The target is a helix-hairpin-helix DNA-binding motif class 1 domain-containing protein from Pseudomonadota.

Target sequence: MASTRERASTREKTSTTNKAPTKKTLKAVKVNQATWQELAQSLPGIGEKRARAIVDYRKKNGKFKKADDLLNIPGIGEKILREMKPYLKI

Starting nanobody, numbered sequentially along the chain: QVQLQESGGGLVQAGGSLRLSCAASGSTSGIFYMGWYRQAPGKEREQVAGISRRGSTLYADSVKGRFTISRDNDTVYLQMNSLKPEDTAVYYCAARAPRGPDSDDYDEYWGQGTQVTVSS

The two are predicted to dock like this:
Amino acid sequence: MASTRERASTREKTSTTNKAPTKKTLKAVKVNQATWQELAQSLPGIGEKRARAIVDYRKKNGKFKKADDLLNIPGIGEKILREMKPYLKI
Amino acid sequence: QVQLQESGGGLVQAGGSLRLSCAASGSTSGIFYMGWYRQAPGKEREQVAGISRRGSTLYADSVKGRFTISRDNDTVYLQMNSLKPEDTAVYYCAARAPRGPDSDDYDEYWGQGTQVTVSS
């Protein structure tokens, strides 16, 4: 095995384990406990900006009790809430 | 296209009560959220309470148990009990409505504000 092949293998190893957020994988998420990265990964229509807004809002204003409480968050309207609602665990 | 008219502010002694009203007029059928915000001198505007079209409510921790938001059609109320000097602020009503049918975006409308002053 030449050093050139090891170099190519080494480059490929650096690409995967430390990146966040990863690809979107829609799944149920505990909205009061999840990190912004988990929210962005798990919820449709929720990227980094909206995910950070959810976390920041709950830190300032306390835990959510119902899915509709998320309408209080800037950037989250009715359509986005409707689409993410099946994946929200309160 | 939505106008918000606030009323009910004023001067009150600590421990007292006030009831704020916010009437929405204009193109109100799409409003899905109304809320109350406040801003004290030298501080950032903060949400106090919100209510969705379906009646779901949220309160800031600083006002839980003392303030109650409610709605009657296109009018939203904030009942403020056990008022403290730190509740002194200009209170603003806000409403959100979608920009179009099935839109991801919304417009946000604001009232002019009403002063609440709580003296010791």
């Amino acid at each position: 095995m030449a050093s050139t092949r090891e170099r190519a293998s080494t480059r490929e190893k650096t690409s995967t384990t430390n990146k966040a957020p990863t690809k979107k994988t829609l799944k149920a998420v505990k909205v009061n406990q999840a990190t912004w990265q988990e929210l962005a990964q798990s919820l449709p229509g929720i990227g980094e900006k909206r995910a950070r807004a959810i976390v920041d809002y709950r830190k300032k204003n306390g835990k959510f009790k119902k899915a509709d409480d998320l309408l209080n968050i800037p950037g989250i309207g009715e359509k986005i809430l409707r689409e993410m609602k099946p994946y929200l665990k309160i | 296209q939505v106008q918000l008219q606030e009323s009910g502010g004023g001067l009150v002694q600590a421990g007292g009560s006030l009831r704020l009203s916010c009437a929405a007029s204009g193109s109100t059928s799409g409003i899905f959220y109304m809320g109350w915000y406040r801003q004290a001198p030298g501080k950032e505007r903060e949400q106090v309470a919100g209510i969705s079209r379906r009646g779901s409510t949220l309160y800031a921790d600083s006002v839980k148990g003392r303030f109650t938001i409610s709605r009657d059609n296109d009018t939203v109320y904030l009942q403020m009990n056990s008022l403290k000097p730190e509740d002194t602020a200009v209170y603003y009503c806000a409403a959100r409505a979608p920009r179009g049918p099935d839109s991801d975006d919304y417009d946000e409308y604001w009232g002019q504000g009403t002063q609440v002053t709580v003296s010791s």

All structures and binding outcomes here are computed predictions, and none comes from an experiment.

## Mutant 1: T57K and D104E

The nanobody mutations T57K and D104E come out behind the starting design in the prediction. T57 in CDR2 only grazes target D69, while D104 in CDR3 forms a salt bridge with target K79 but sits near the like-charged E83. A longer acid might worsen that repulsion, though the mutant has no reliable pose to check.

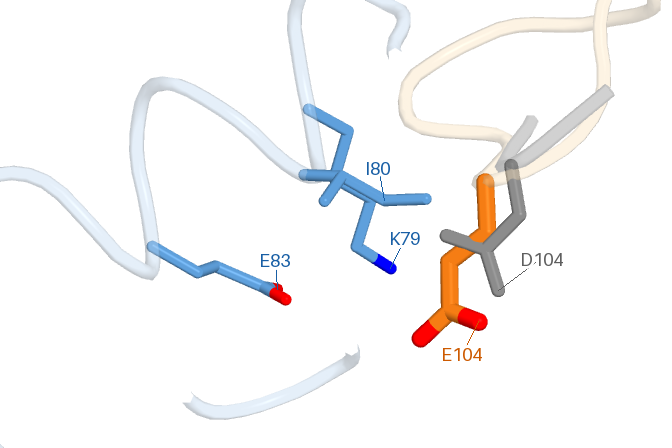
D104E beside target K79, I80 and E83, with the old side chain gray, the new one orange and target residues blue. These views use one predicted model apiece and draw its polar contacts as dashes; the discussion ignores those that don't recur across predictions.

## Mutant 2: F32H and G50T

F32H with G50T is a predicted loss. F32 in CDR1 lies against target L71, G77 and E78, and G50 in CDR2 just reaches target N72. The mutant cannot be placed with confidence. Histidine may be too polar for the first site, or threonine too bulky for the second.

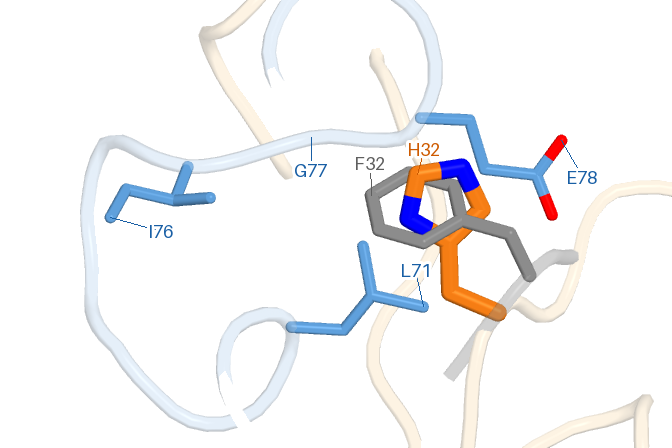
F32H with target L71, G77 and E78.

## Mutant 3: S52Q and T57Y

Together, S52Q and T57Y fall behind in the prediction. Both CDR2 positions start with faint contacts, S52 to target D68 and L71, and T57 to target D69. The larger replacements yield no dependable pose, so a light contact need not mean spare room.

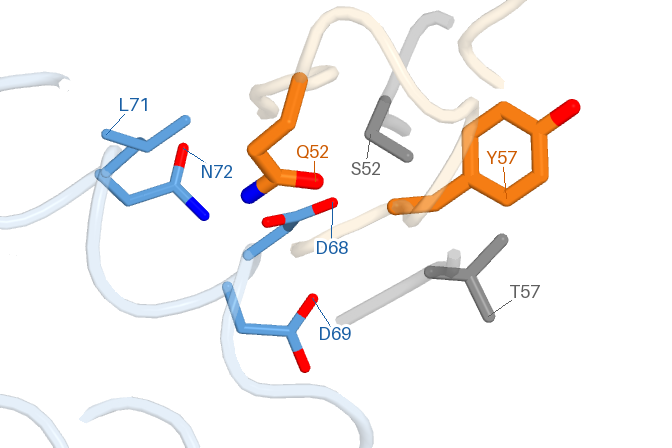
S52Q and T57Y near target D68, D69, L71 and N72.

## Mutant 4: F32Y and Y33R

The CDR1 pair F32Y and Y33R brings a predicted loss. One adds a hydroxyl to the ring beside target L71, and the other replaces the ring against target N72 with a flexible, charged chain. The binding arrangement becomes uncertain, and either could be responsible.

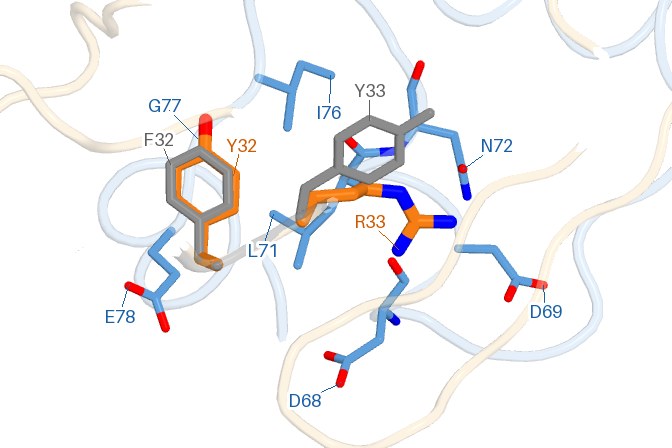
F32Y and Y33R near target L71, N72, G77 and E78.

## Mutant 5: R99H and D104Y

R99H and D104Y, both in CDR3, come out ahead in the prediction, and this mutant becomes the working design. R99 has no stable contact, whereas H99 hydrogen-bonds to target R5 and R7. Y104 gives up the salt bridge to target K79 but packs against target R11, K79, I80 and E83, and hydrogen-bonds to E83 and, through its backbone, to T10. Binder L4, D105 and Y106 also gain contacts near the target's N-terminus.

Replacing a repelled acid with a broad, neutral hydrogen-bond donor plausibly helps, but the two mutations' contributions cannot be separated.

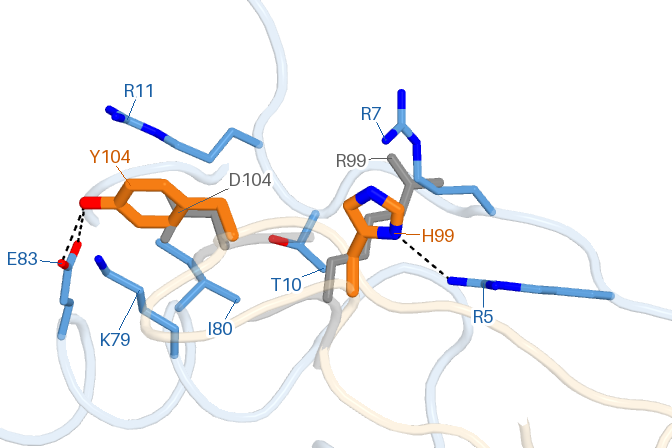
D104Y and R99H with target R5, R7, K79, I80 and E83.

## Mutant 6: Y106H

Y106H is a large predicted loss. In the working design, this CDR3 tyrosine covers target A8, T10, G75 and G77, and hydrogen-bonds to the backbones of A8 and G75. With histidine, no convincing pose emerges. Glycines leave the target's backbone exposed, and the smaller ring probably cannot both cover it and reach the bond to G75.

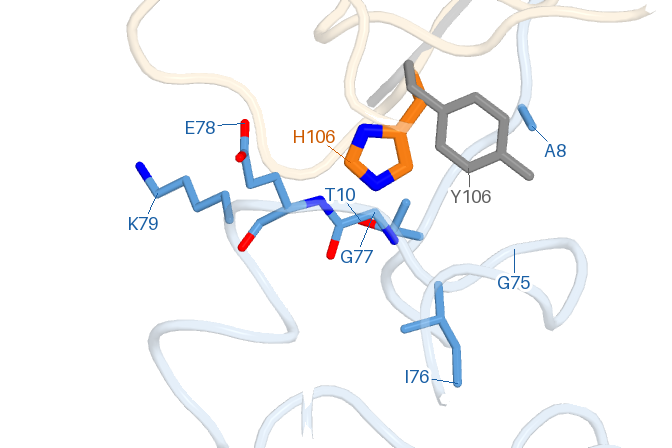
Y106H with target A8, T10, G75 and G77.

## Mutant 7: F32I and L58Y

F32I plus L58Y comes out far behind in the prediction. The first removes the flat ring over target L71, G77 and E78. The second puts a bulky ring in CDR2 where leucine meets target Y57, N61 and N72. Without a trustworthy pose, the cost cannot be assigned to either.

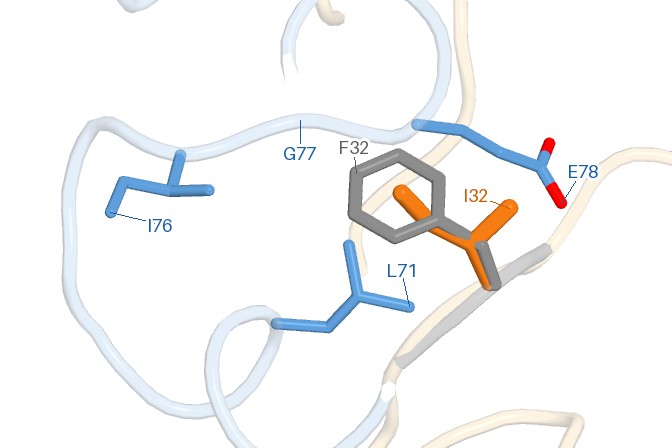
F32I beside target L71, G77 and E78.

## Mutant 8: L58F and D102G

Combining L58F and D102G gives a predicted loss. F58 keeps leucine's three partners. G102 in CDR3 retains a backbone hydrogen bond to target K79 but loses the aspartate's packing and salt bridge there, one plausible cost. Elsewhere, binder Y33 gains contacts with target L71 and N72, while framework Q47 leaves target Y57 and binder R54 leaves target D68.

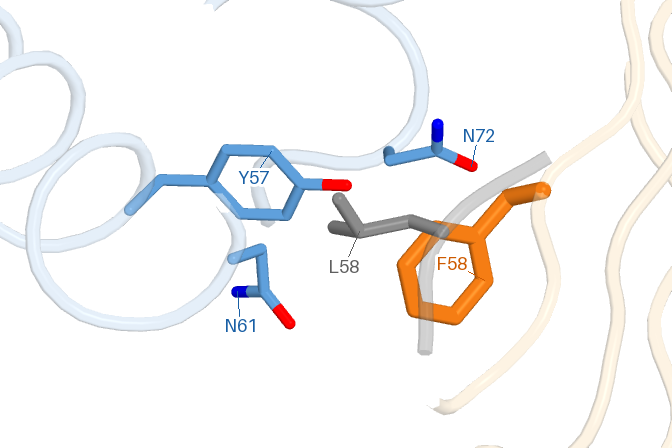
L58F with target Y57, N61 and N72.

## Mutant 9: Y106I

With Y106I, the design comes out behind in the prediction. The pose shifts, and isoleucine rests on target G75 and I76 without tyrosine's hydrogen bonds. Binder R96 picks up target P74, but binder L4 and Q47 lose their holds on target S3 and Y57. Hydrophobic bulk alone seems an incomplete substitute for tyrosine.

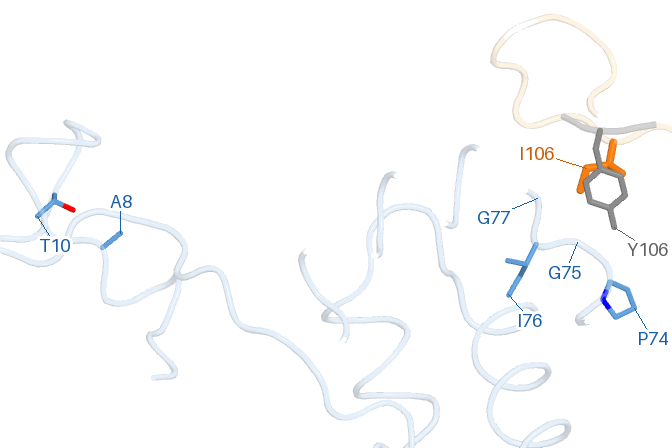
Y106I near target P74, G75 and I76.

## Mutant 10: S52E and Y106F

A large predicted loss follows S52E and Y106F. Glutamate brings a negative charge near target D68, and phenylalanine lacks the hydroxyl that likely bonds to the backbone of target G75. Either could explain why the mutant finds no settled pose.

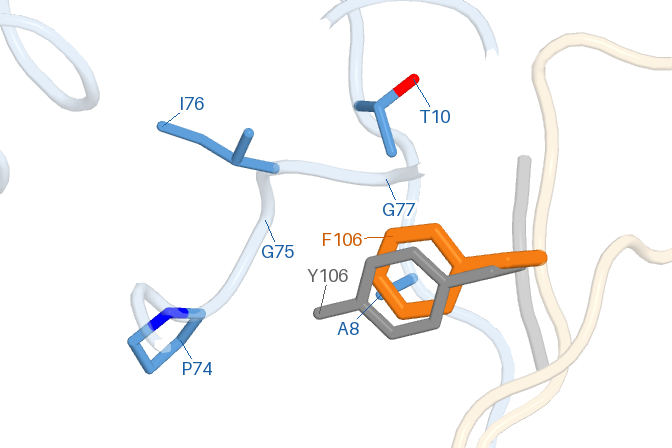
Y106F with target A8, T10, G75 and G77.

## Mutant 11: S56K

S56K alone falls far behind in the prediction. This CDR2 serine sits against target D68 and D69 and hydrogen-bonds to D69. Lysine looks like a good charge match, yet no credible pose results. The site probably favors a short hydrogen-bonding group, and nearby target K66 may also repel lysine.

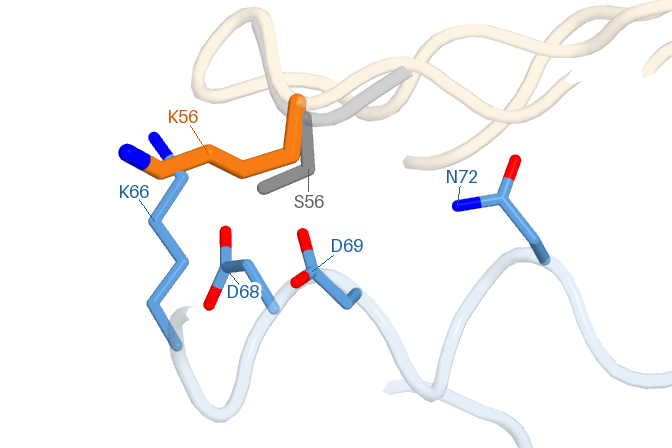
S56K near target K66, D68 and D69.

## Mutant 12: G55I

The CDR2 mutation G55I is a predicted loss. Glycine has no lasting contact, and isoleucine only brushes target K66. Binder S52 and R53 gain contacts with target N72 and L71, while binder Q47 and R54 lose target Y57 and D68. These trades do not clearly explain the result; the loop may need glycine's backbone freedom.

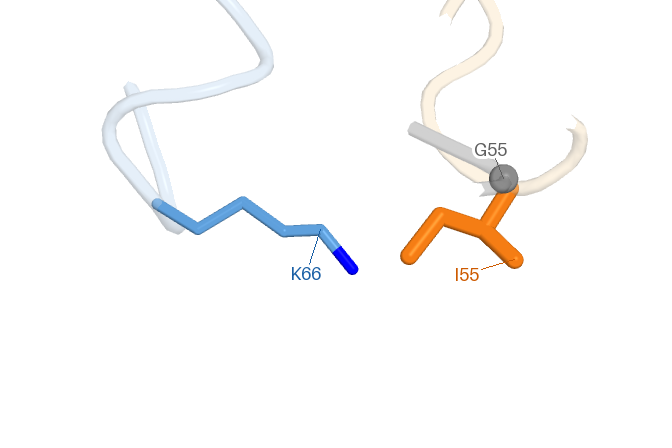
G55I beside target K66.

## Mutant 13: G50D and S103G

G50D with S103G lands far behind in the prediction. Originally, G50 and the CDR3 residue S103 make only glancing contact with target N72 and K79, respectively. The mutant's placement is unreliable. Aspartate may crowd the interface or glycine may loosen CDR3, but the contacts do not settle it.

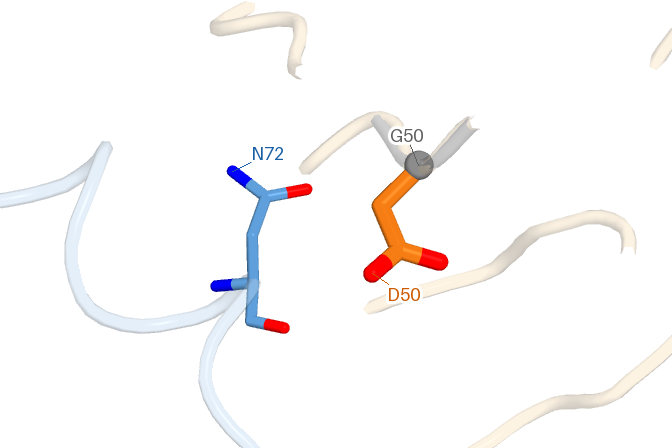
G50D beside target N72.

## Mutant 14: Y33H

Y33H is a predicted gain and joins the working design. Tyrosine only packs against target N72, whereas histidine also hydrogen-bonds to it, so a compact polar ring appears to suit this amide. Binder D105 gains hydrogen bonds to target T10. Binder Q47 loses target Y57, which suggests that this framework contact is dispensable.

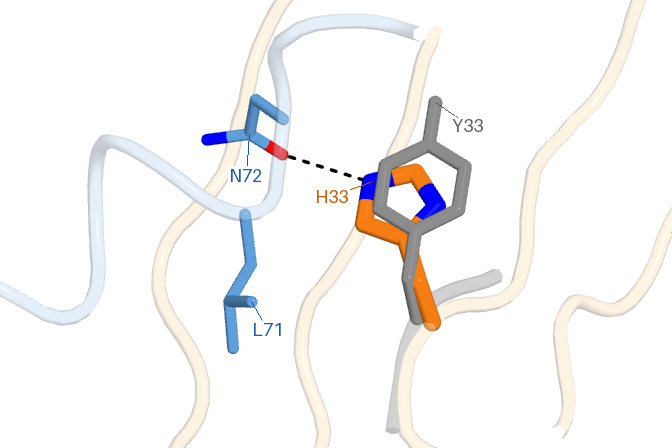
Y33H with target L71 and N72.

## Mutant 15: H33Y and S56A

H33Y and S56A together produce a large predicted loss, with no well-defined pose. Restoring tyrosine undoes the last gain, but that leaves a sequence differing from mutant 5 only by S56A, and mutant 5 does hold a pose. This points to the serine hydroxyl, and probably its bond to target D69, as important.

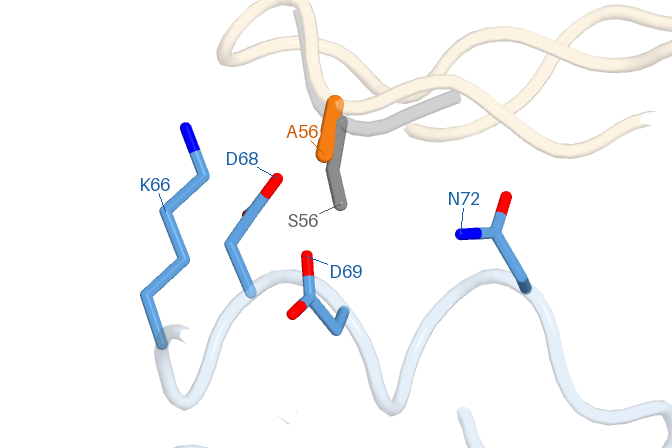
S56A near target D68, D69 and N72.

## Mutant 16: S52T and L58V

S52T and L58V come out ahead in the prediction, and both enter the working design. By now S52 hydrogen-bonds to target D68 and packs against L71; threonine keeps both contacts and adds packing on D68. The smaller V58 still reaches target Y57, N61 and N72.

Binder Y104 and Y106 gain target G45 and I76, while binder L4 and H99 lose hydrogen bonds to target S3 and R5, and binder D102 packs less against target K79. Compact, branched side chains may seat CDR2 better, though neither mutation is tested alone.

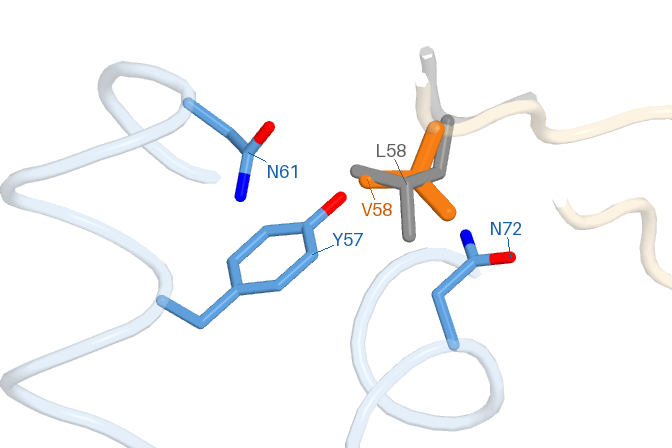
L58V with target Y57, N61 and N72.

## Mutant 17: P98F

For P98F, the predicted loss is large. The CDR3 proline only skims target E78, and phenylalanine makes no consistent contact. So small a contact change hardly explains the outcome; proline's rigidity may hold the loop in shape.

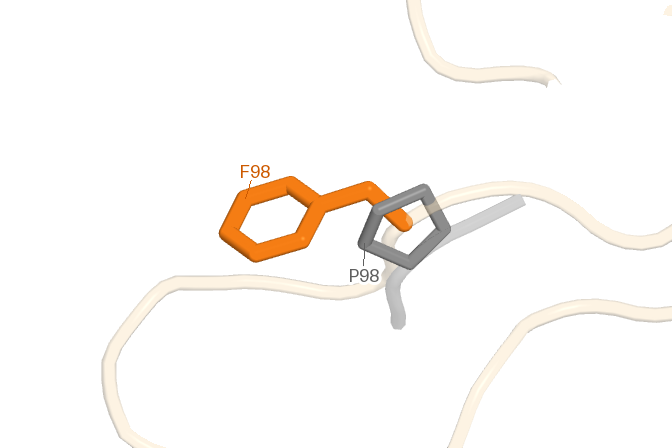
P98F, with no target residue close enough to be drawn.

## Mutant 18: T52S and P98Y

T52S and P98Y come out far behind in the prediction, leaving the pose unresolved. Serine removes the methyl group beside target D68 and L71, and tyrosine replaces the proline near target E78. Serine is tolerated in earlier designs and P98F is costly alone, so losing proline is the likelier cause.

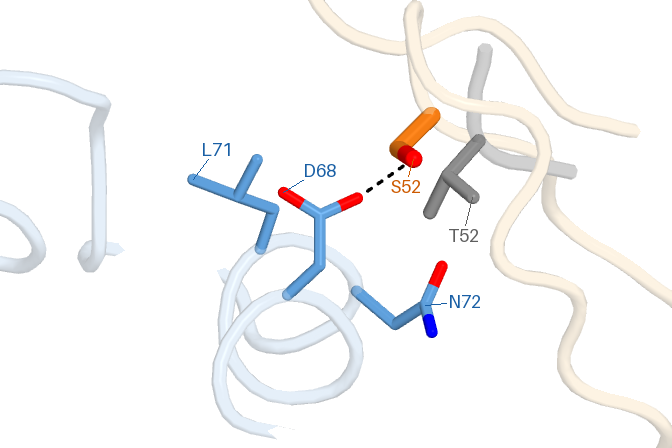
T52S with target D68, L71 and N72.

## Mutant 19: F32N and T52R

The pair F32N and T52R is a large predicted loss, and no firm pose remains. Asparagine removes the aromatic surface over target L71, G77 and E78. Arginine could pair with target D68 but may be too long for threonine's place. Their effects cannot be told apart.

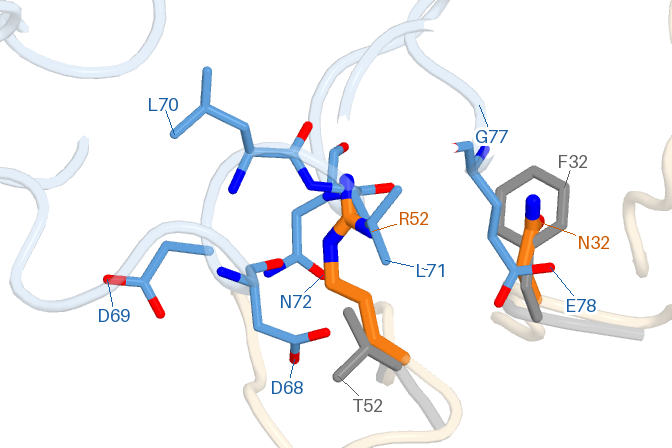
T52R and F32N near target D68, L71, G77 and E78.

## The final design and what the target favors

Mutant 16 is the best design overall, far ahead of the start in the prediction and with a confidently modelled interface. It carries Y33H, S52T, L58V, R99H and D104Y.

Final sequence: QVQLQESGGGLVQAGGSLRLSCAASGSTSGIFHMGWYRQAPGKEREQVAGITRRGSTVYADSVKGRFTISRDNDTVYLQMNSLKPEDTAVYYCAARAPHGPDSYDYDEYWGQGTQVTVSS

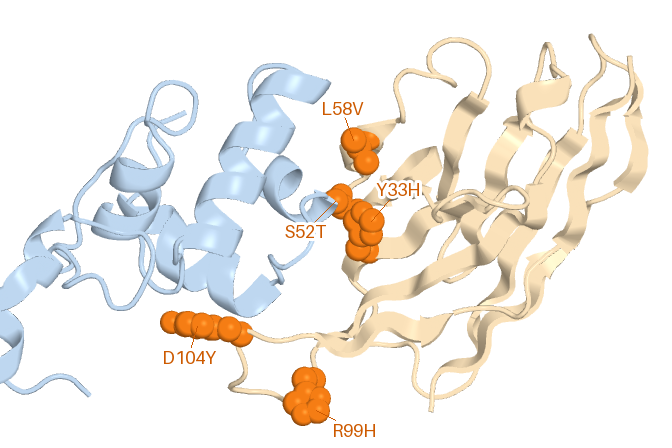
The final complex, with the target pale blue, the binder pale orange and side chains that differ from the start as orange spheres.

Around target D68 to N72, the predictions favor compact binder side chains: H33 bonding to N72, T52 to D68, and S56 to D69 and N72, with V58 against target Y57 and N61. Binder R96 bonds to the backbone of target L71, and F32 covers L71, G77 and E78. Every mutant replacing F32 falls behind, though each carries a second mutation.

Further along, the predictions favor two binder tyrosines that both pack and hydrogen-bond, Y106 at the target's G75 loop and Y104 at K79, I80 and E83. Binder R53, D102 and D105 form salt bridges with target E78, K79 and R50. Contacts with the target's N-terminus are not among the final design's main ones, so the role of H99 is uncertain.

The predictions argue against replacing binder S56, Y106, P98 or G55, although the last two scarcely touch the target. They also give no support to long or charged side chains at binder positions 50, 52 and 56, even where a target acid offers a complementary charge.